Engineer: The starting design is an antibody Fv with this sequence: VH: QVQLVQSGAEVKKPGASVKVSCKVSGYSITDDVIHWVRQAPGKGLEWMGGFDSKDGEAIYAQKFQGRVTMTEDTSTDTAYMELSSLRSEDTAVYYCATLNDIVVTSEDYVPWGQGTLVTVSS VL: QSVVTQPPSVSAAPGQKVTISCSGSSSKFRNDLFSWYQQLPGTAPKLLIYDDDDRPSGIPDRFSGSKSGTSATLGITGLQTGDEADYYCGTLSRYSIYVVFGGGTKLTVL

Its target is a DUF3846 domain-containing protein from Flavobacteriales: MIARVKIDGNYLETLDSEGRKIARTYCKAMLLGNSSKIVIVQDGNYIEVLDQDLKKIARKFLKIDRFLGASGDTFSVQSGNYAETYNMECKQISRNYSK

Computed backbone of the complex, before any changes:
Amino acid sequence: MIARVKIDGNYLETLDSEGRKIARTYCKAMLLGNSSKIVIVQDGNYIEVLDQDLKKIARKFLKIDRFLGASGDTFSVQSGNYAETYNMECKQISRNYSK
Amino acid sequence: QVQLVQSGAEVKKPGASVKVSCKVSGYSITDDVIHWVRQAPGKGLEWMGGFDSKDGEAIYAQKFQGRVTMTEDTSTDTAYMELSSLRSEDTAVYYCATLNDIVVTSEDYVPWGQGTLVTVSS
Amino acid sequence: QSVVTQPPSVSAAPGQKVTISCSGSSSKFRNDLFSWYQQLPGTAPKLLIYDDDDRPSGIPDRFSGSKSGTSATLGITGLQTGDEADYYCGTLSRYSIYVVFGGGTKLTVL
Repeated sequence: MIARVKIDGNYLETLDSEGRKIARTYCKAMLLGNSSKIVIVQDGNYIEVLDQDLKKIARKFLKIDRFLGASGDTFSVQSGNYAETYNMECKQISRNYSK
Repeated sequence: QVQLVQSGAEVKKPGASVKVSCKVSGYSITDDVIHWVRQAPGKGLEWMGGFDSKDGEAIYAQKFQGRVTMTEDTSTDTAYMELSSLRSEDTAVYYCATLNDIVVTSEDYVPWGQGTLVTVSS
Repeated sequence: QSVVTQPPSVSAAPGQKVTISCSGSSSKFRNDLFSWYQQLPGTAPKLLIYDDDDRPSGIPDRFSGSKSGTSATLGITGLQTGDEADYYCGTLSRYSIYVVFGGGTKLTVL
């Protein structure tokens, strides 16, 4: 389980609750956030979901206004007047009007 | 299991229009980018354009501007490509594909439709 | 008017290695994501390589990709007769949905 994600130059690291390194990888994409299960990064208009070992699970072309957070195996974004939630395969699972 | 299933082959005369459908199954089309790519007999892949269902907007290759319209019906999860003023040079297999989105755990990471042959002859 | 260029054909014997180049015409391709597709006769294209050098699950590791500057390379080792196909590079922008395809390369395994 991921307790924290750390940026070290061009490297991204996942750490457990005891501060031990789970994984480290070269990553130039922008870190958006994480949950205990997944890490979300952005590369241009692509959103990528990584597992705790920093291996890609999915990538989606997804233009967003802002990142709202990740929880469990989902993440949420603001897109126009809608808050949208996606699963770890980048499939939309809900969409709610939110202004 | 994501699949893109296209409408059947069509035979058209020059000057007519054709509308090819692409039904997405396995999930909703509401947040996808659907591309249209054609391939004339013995030729390479030619990108025609794409429709971003989230924006409700299309981008067309310059060659097809003014002749092509790409739309979607989210209630039926179906994308459409309509090409007007057909010429014999438009004889090709027309594919829909997502191209952008990848699921690493799926065996069909970037699905393509099976293709729709459009034959334009007098 | 940005294009990518592939050789029209390549050939080699079974068990050998080939490479197929994909050369971008402008500096924009430095930031683009390169993909490679295999098209067997009578079939739709199939993804082999994405994001320059990543291989989807189910694609054997004898297929590899690399990128240098504005150019990409597909490598195929341990050639088999079933590898005879057309191979296309394609580029994706990081910022728009615009796509560029190469002209394709016919691989013949002699």

How does the antibody sit?

Analyst: The structures and the effects of mutations are all computed predictions, assessed at the interface rather than measured. HC and LC mark the antibody's heavy and light chains, and numbering is sequential along each chain.

CDR-H3 runs along a target strand, with HC Ile102 and Val104 pairing backbone to backbone with target Arg59 and Ile57. HC Asn100 lies against target Tyr46 and Phe61. Acidic residues meet the target's positive charges: HC Asp32 and Asp101 at Lys60, HC Asp55 at Lys63, LC Asp51 at Lys56 and Arg59, and LC Asp54 at Lys56. Conversely, HC Lys54 pairs with target Glu84, and LC Arg94 with target Asp43.

Engineer: What happens with HC Lys54Ile and LC Leu33Ile together?

Analyst: Predicted binding is far weaker. HC Lys54, in CDR-H2, normally rests on target Leu62, hydrogen-bonds to Ser79 and forms a salt bridge with Glu84, while LC Leu33 leans on target Tyr46. The variant cannot be placed reliably, so its contacts are unknown. Isoleucine's inability to replace lysine's polar bonds is a plausible cause, but either mutation could contribute.

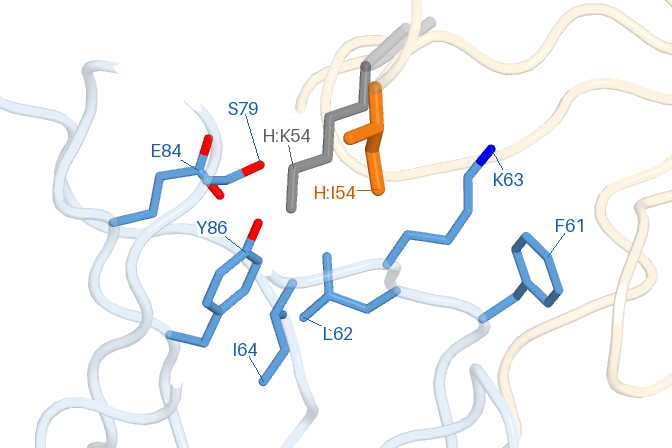
HC Lys54Ile is laid onto the earlier pose near target Leu62, Ser79 and Glu84, with the old side chain gray, the new one orange and target residues blue. These views use one predicted model apiece and draw its polar contacts as dashes; the discussion ignores those that don't recur across predictions.

Engineer: And HC Asp31Met with HC Ala58Thr?

Analyst: This variant ranks better and becomes the running best. HC Asp31, in CDR-H1, contacts target Lys60 and Gln92, whereas the methionine has no steady partner here. HC position 58, in CDR-H2, has none before or after. Neighboring HC Glu57 gains a salt bridge to target Lys63, so the benefit may be indirect.

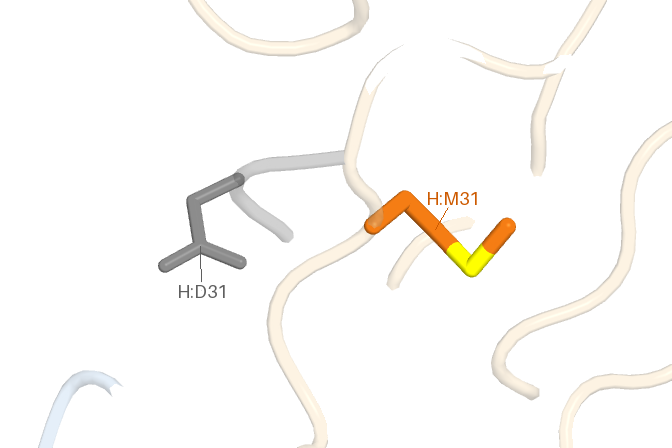
HC Asp31Met is shown with the old binder laid onto the new pose, and no target residue near enough to draw.

Engineer: What does HC Asn100Phe do in CDR-H3?

Analyst: The modelled interaction gets weaker. Phenylalanine keeps the packing against target Tyr46 and Phe61 and the backbone hydrogen bond to Arg59, but loses asparagine's hydrogen bond to Tyr46. That polar fit seems to matter more than the contacts HC Ile29 and LC Ser93 pick up elsewhere.

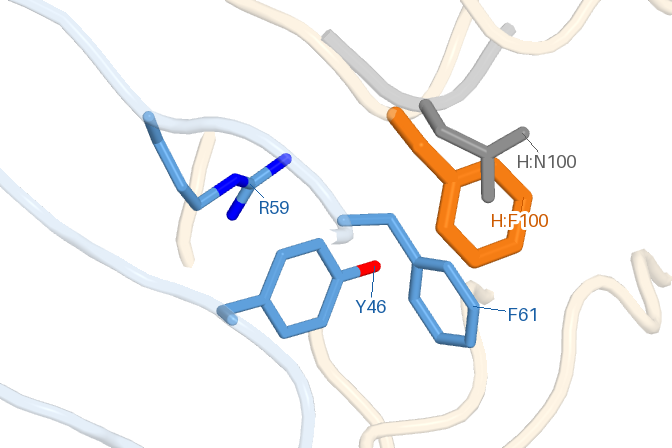
HC Asn100Phe is shown with target Tyr46, Arg59 and Phe61.

Engineer: How about HC Asp52Tyr in CDR-H2?

Analyst: It is predicted to bind better and is carried forward. Aspartate only grazes target Phe61 and Lys63. Tyrosine packs against both and hydrogen-bonds to the Lys63 backbone. Its ring probably reaches a surface that the short aspartate cannot, while still offering a polar group.

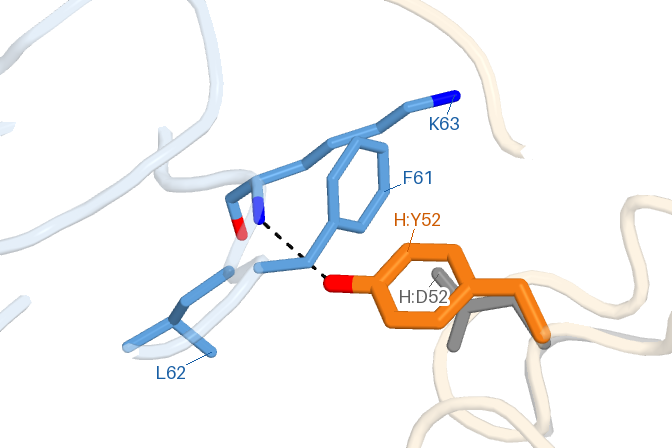
HC Asp52Tyr appears beside target Phe61, Leu62 and Lys63.

Engineer: What follows from HC Tyr52Gly plus HC Asp101Tyr?

Analyst: The predicted effect is strongly negative. Glycine gives up the contacts with target Phe61 and Lys63. HC Tyr101 still lies against target Lys60 and bonds to the Glu89 backbone, but the Lys60 salt bridge and the bond to the Phe61 backbone disappear. The pose shifts, and HC Val33 also leaves target Phe61. Uncovering that ring may explain part of the loss.

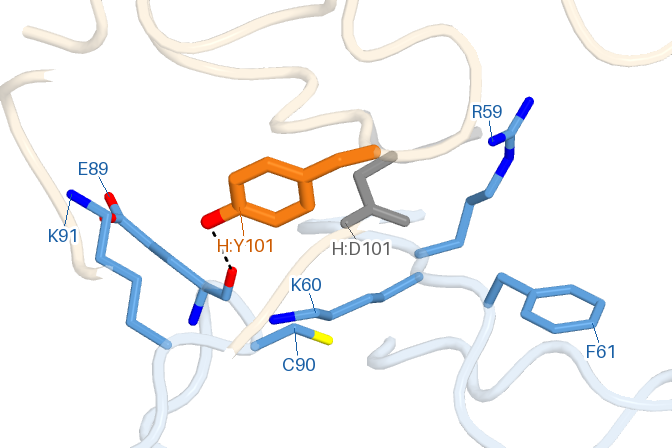
HC Asp101Tyr is drawn near target Lys60, Phe61 and Glu89.

Engineer: And HC Tyr27Asn with LC Asp54Pro?

Analyst: It ranks about the same, so neither is kept. Either residue at HC position 27 only brushes target Lys91. The proline, in CDR-L2, removes a salt bridge to target Lys56, which suggests that bridge is dispensable, perhaps because LC Asp51 also pairs with that lysine.

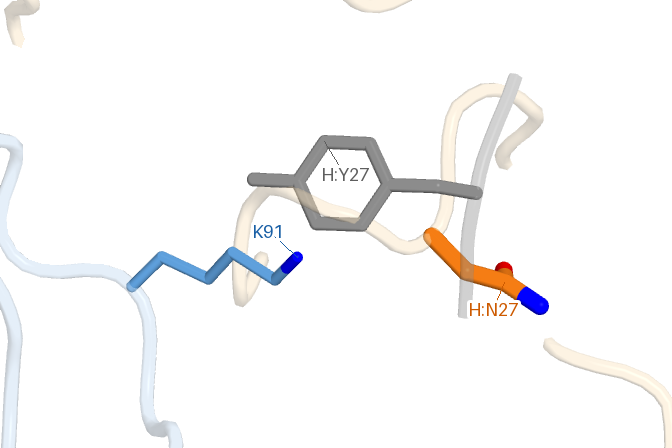
HC Tyr27Asn is shown near target Lys91.

Engineer: What about LC Tyr95Thr in CDR-L3?

Analyst: Predicted binding is essentially unchanged, and the running best stays. Threonine loses the packing against target Gly44 but keeps the backbone hydrogen bond to Asn45, so the ring appears to add little.

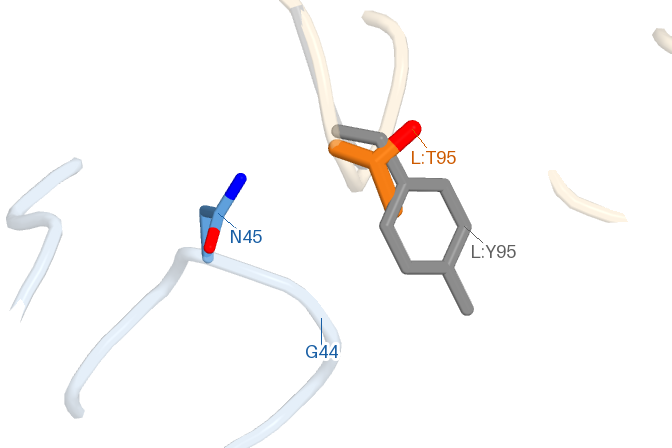
LC Tyr95Thr appears with target Gly44 and Asn45.

Engineer: How does HC Tyr27Met fare?

Analyst: It ranks level with the running best and is set aside. The tyrosine's faint touch on target Lys91 gives way to no lasting contact, consistent with this CDR-H1 position being peripheral.

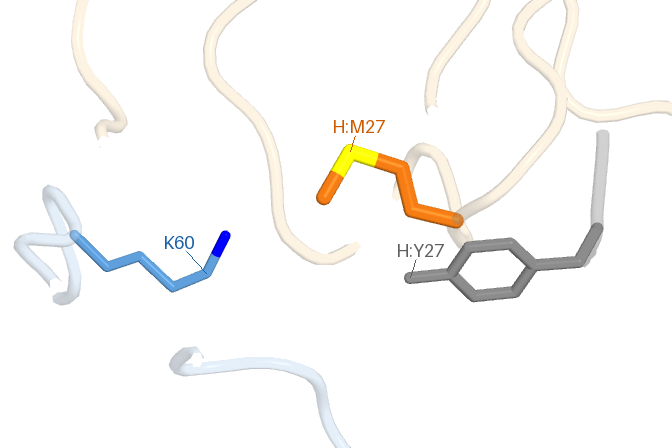
HC Tyr27Met is shown near target Lys60, with the old binder laid onto the new pose.

Engineer: And HC Val103Thr with LC Arg94Lys?

Analyst: The predicted effect is neutral, so the pair is not adopted. Threonine, similar in shape to valine, still rests on target Glu89. Lysine preserves the salt bridge to target Asp43 and the backbone bond to Asn45. It adds packing against Asp43 but also approaches the like charge of target Lys28.

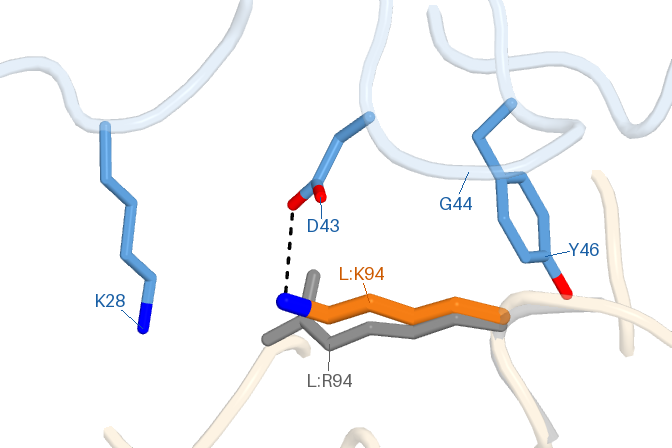
LC Arg94Lys is drawn with target Lys28, Asp43, Gly44 and Tyr46.

Engineer: What does LC Ser96Asp do?

Analyst: The modelled interaction holds steady, and serine stays. Both residues merely skim target Phe61 from CDR-L3, and the added charge finds no partner.

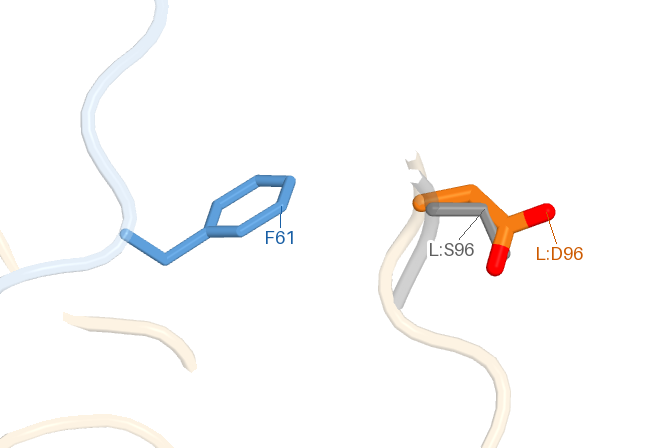
LC Ser96Asp appears beside target Phe61.

Engineer: What about HC Asn100Phe now that HC Tyr52 is present?

Analyst: It ranks far worse. The hydrogen bond to target Tyr46 goes again, and this time so does the packing against Phe61. Packing against Tyr46 and the backbone bond to Arg59 remain, and LC Leu92 gains contact with Tyr46. The bulky ring may fit less easily with HC Tyr52 also against target Phe61.

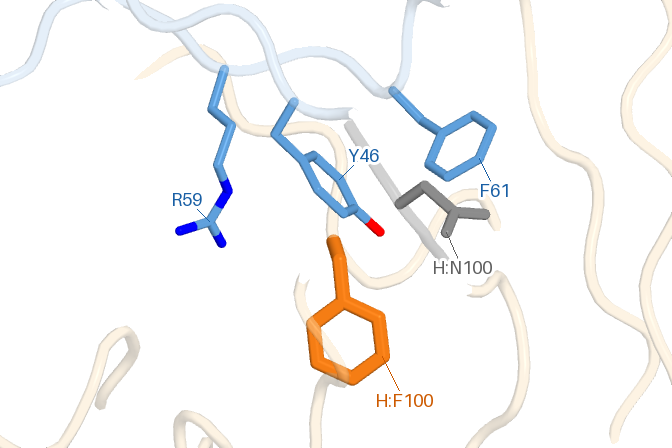
HC Asn100Phe is drawn among target Tyr46, Arg59 and Phe61.

Engineer: And HC Asn100Phe combined with LC Leu92Tyr?

Analyst: That is predicted to bind worse than the running best. LC Tyr92 packs against target Tyr46, which the leucine hardly reaches. But HC Phe100 retains only its packing against Tyr46, and HC Ile102 stops resting on target Arg59. Extra aromatic contact apparently cannot replace what asparagine provides.

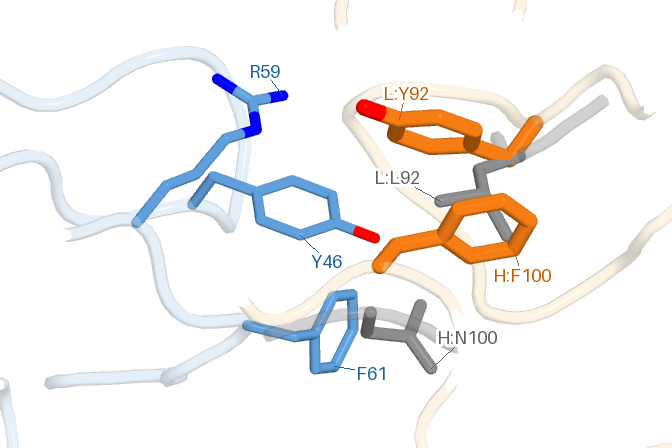
HC Asn100Phe and LC Leu92Tyr are shown with target Tyr46, Arg59 and Phe61.

Engineer: How do HC Asp101Thr and LC Arg94Lys fare together?

Analyst: Predicted binding is stronger, and both join the running best. Threonine hydrogen-bonds to target Lys60, replacing aspartate's salt bridge and packing there and its bond to the Phe61 backbone. HC Val33 also loses contact with target Phe61. LC Lys94 keeps arginine's bonds and adds packing against target Asp43. The lysine's earlier neutral showing hints at the threonine, but neither mutation is tested alone, and the contacts do not readily explain the gain.

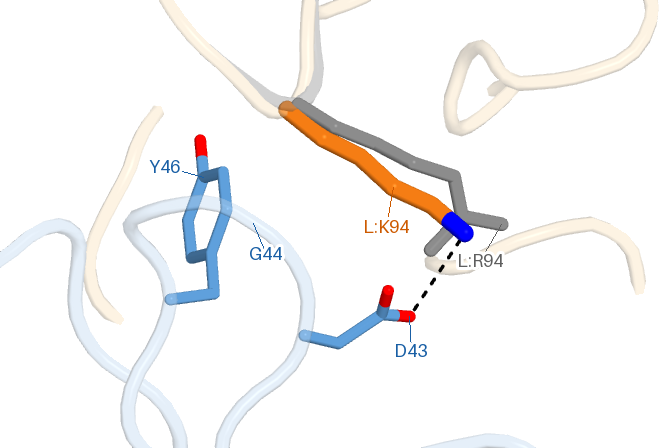
LC Arg94Lys appears with target Asp43, Gly44 and Tyr46.

Engineer: What about HC Leu99Tyr with LC Asp54Tyr?

Analyst: The predicted effect is negative. HC Tyr99 makes a backbone hydrogen bond to target Arg59, which leucine only grazes, and LC Tyr54 trades the salt bridge with target Lys56 for packing. Nearby, HC Thr101 settles against target Lys60, while HC Asn100 gains a backbone bond to target Phe61 but stops packing against Tyr46. Since losing the Lys56 bridge is tolerated in the proline variant, the CDR-H3 rearrangement is a plausible cause.

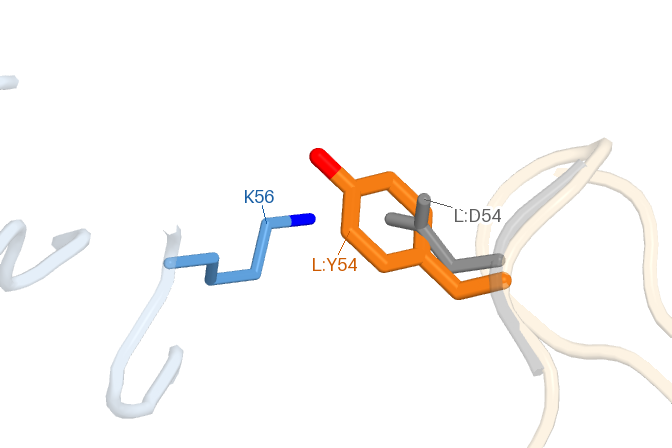
LC Asp54Tyr is shown beside target Lys56.

Engineer: And HC Tyr52Gln with HC Asn100Gly?

Analyst: The modelled interaction gets much weaker. Both positions lose their packing and hydrogen bonds, leaving glutamine scarcely touching target Phe61 and glycine scarcely touching Tyr46. HC Ile102 loses its backbone pairing with target Arg59, and HC Asp55 its bridge to target Lys63. New contacts around target Lys60 and Phe61 do not appear to compensate, and glycine may loosen the loop.

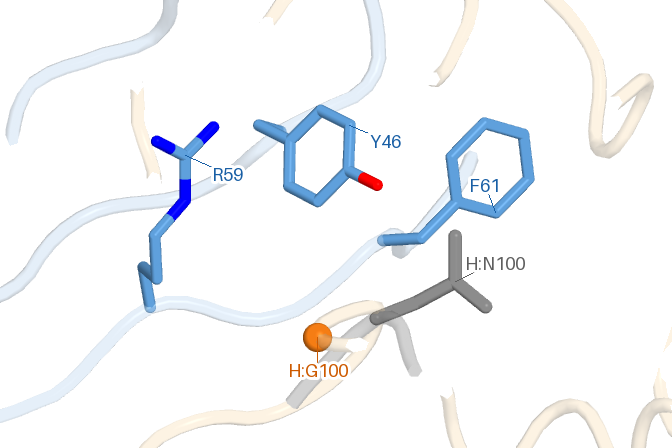
HC Asn100Gly is drawn with target Tyr46, Arg59 and Phe61.

Engineer: What happens with HC Tyr52Asn and HC Ile102Glu?

Analyst: This variant ranks worse. Asparagine only brushes target Phe61 and lets go of Lys63. Glutamate keeps isoleucine's backbone bond and packing with target Arg59, and HC Asn100 and LC Asp51 gain contacts. The missing tyrosine ring is the likelier cause, though the mutations are not separated.

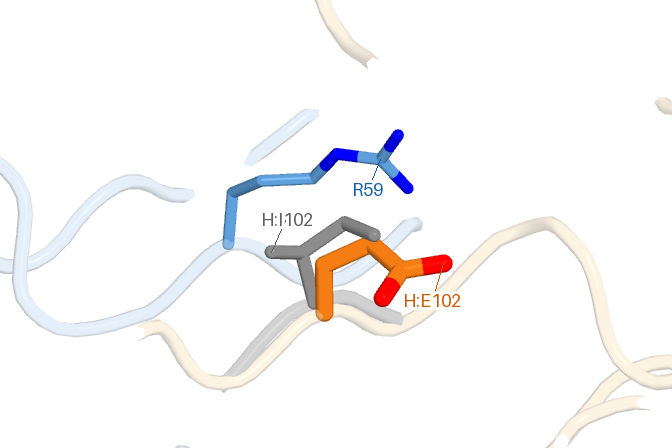
HC Ile102Glu appears beside target Arg59.

Engineer: And HC Asp32Thr with LC Ser96Asp?

Analyst: It is predicted to bind far worse. In the running best, HC Asp32 and LC Ser96 lightly touch target Lys60 and Phe61. The variant takes a different pose, where their replacements graze target Tyr97 and Asn81. LC Ser96Asp alone is neutral in an earlier background, which points toward HC Asp32Thr or the combination, but such faint contacts do not explain so large a change.

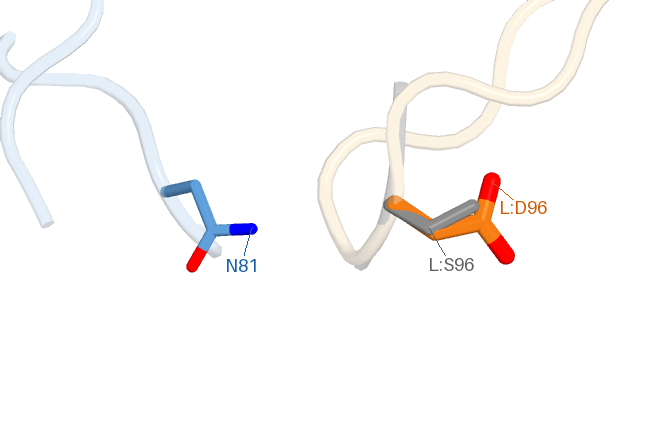
LC Ser96Asp is shown near target Asn81, with the old binder laid onto the new pose.

Engineer: Which design is best overall?

Analyst: The one carrying HC Asp31Met, Asp52Tyr, Ala58Thr and Asp101Thr, with LC Arg94Lys. It ranks far better than the start, and its interface is confidently predicted. In this model HC Met31 does engage, lying against target Tyr86 and Gln92 with a backbone hydrogen bond to Lys60. Its sequence is: VH: QVQLVQSGAEVKKPGASVKVSCKVSGYSITMDVIHWVRQAPGKGLEWMGGFYSKDGETIYAQKFQGRVTMTEDTSTDTAYMELSSLRSEDTAVYYCATLNTIVVTSEDYVPWGQGTLVTVSS VL: QSVVTQPPSVSAAPGQKVTISCSGSSSKFRNDLFSWYQQLPGTAPKLLIYDDDDRPSGIPDRFSGSKSGTSATLGITGLQTGDEADYYCGTLSKYSIYVVFGGGTKLTVL

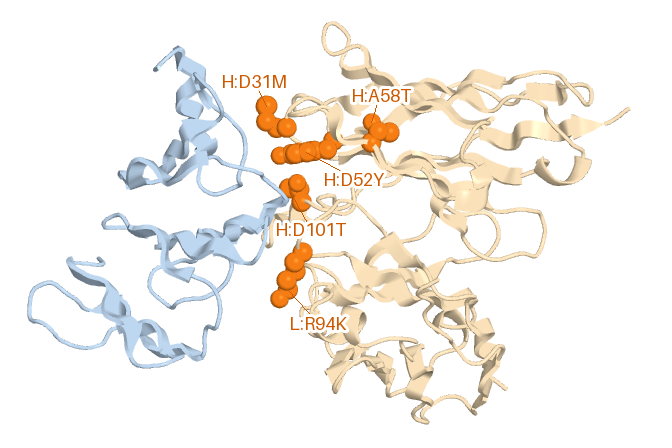
The whole final complex shows the target in pale blue and the binder in pale orange, with side chains that differ from the start as orange spheres.

Engineer: So what does this target want from a binder?

Analyst: The predictions favor a CDR-H3 whose backbone pairs with target Ile57 and Arg59, a compact, polar asparagine at HC 100 against target Tyr46, and a tyrosine at HC 52 covering target Phe61 and Lys63. Around these, the best model keeps complementary charges: lysines at HC 54 and LC 94 for target Glu84 and Asp43, acids at HC 55 and 57 for target Lys63, and an acid at LC 51 for target Lys56 and Arg59.

Not every salt bridge seems necessary, since a small, neutral threonine serves at HC 101, and HC 27 and LC 95 also tolerate the changes tried. The predictions argue against phenylalanine at HC 100. From paired mutations, they also caution against glycine there, removing the ring at HC 52, adding bulk at HC 99 or 101, and replacing HC Lys54 or Asp32.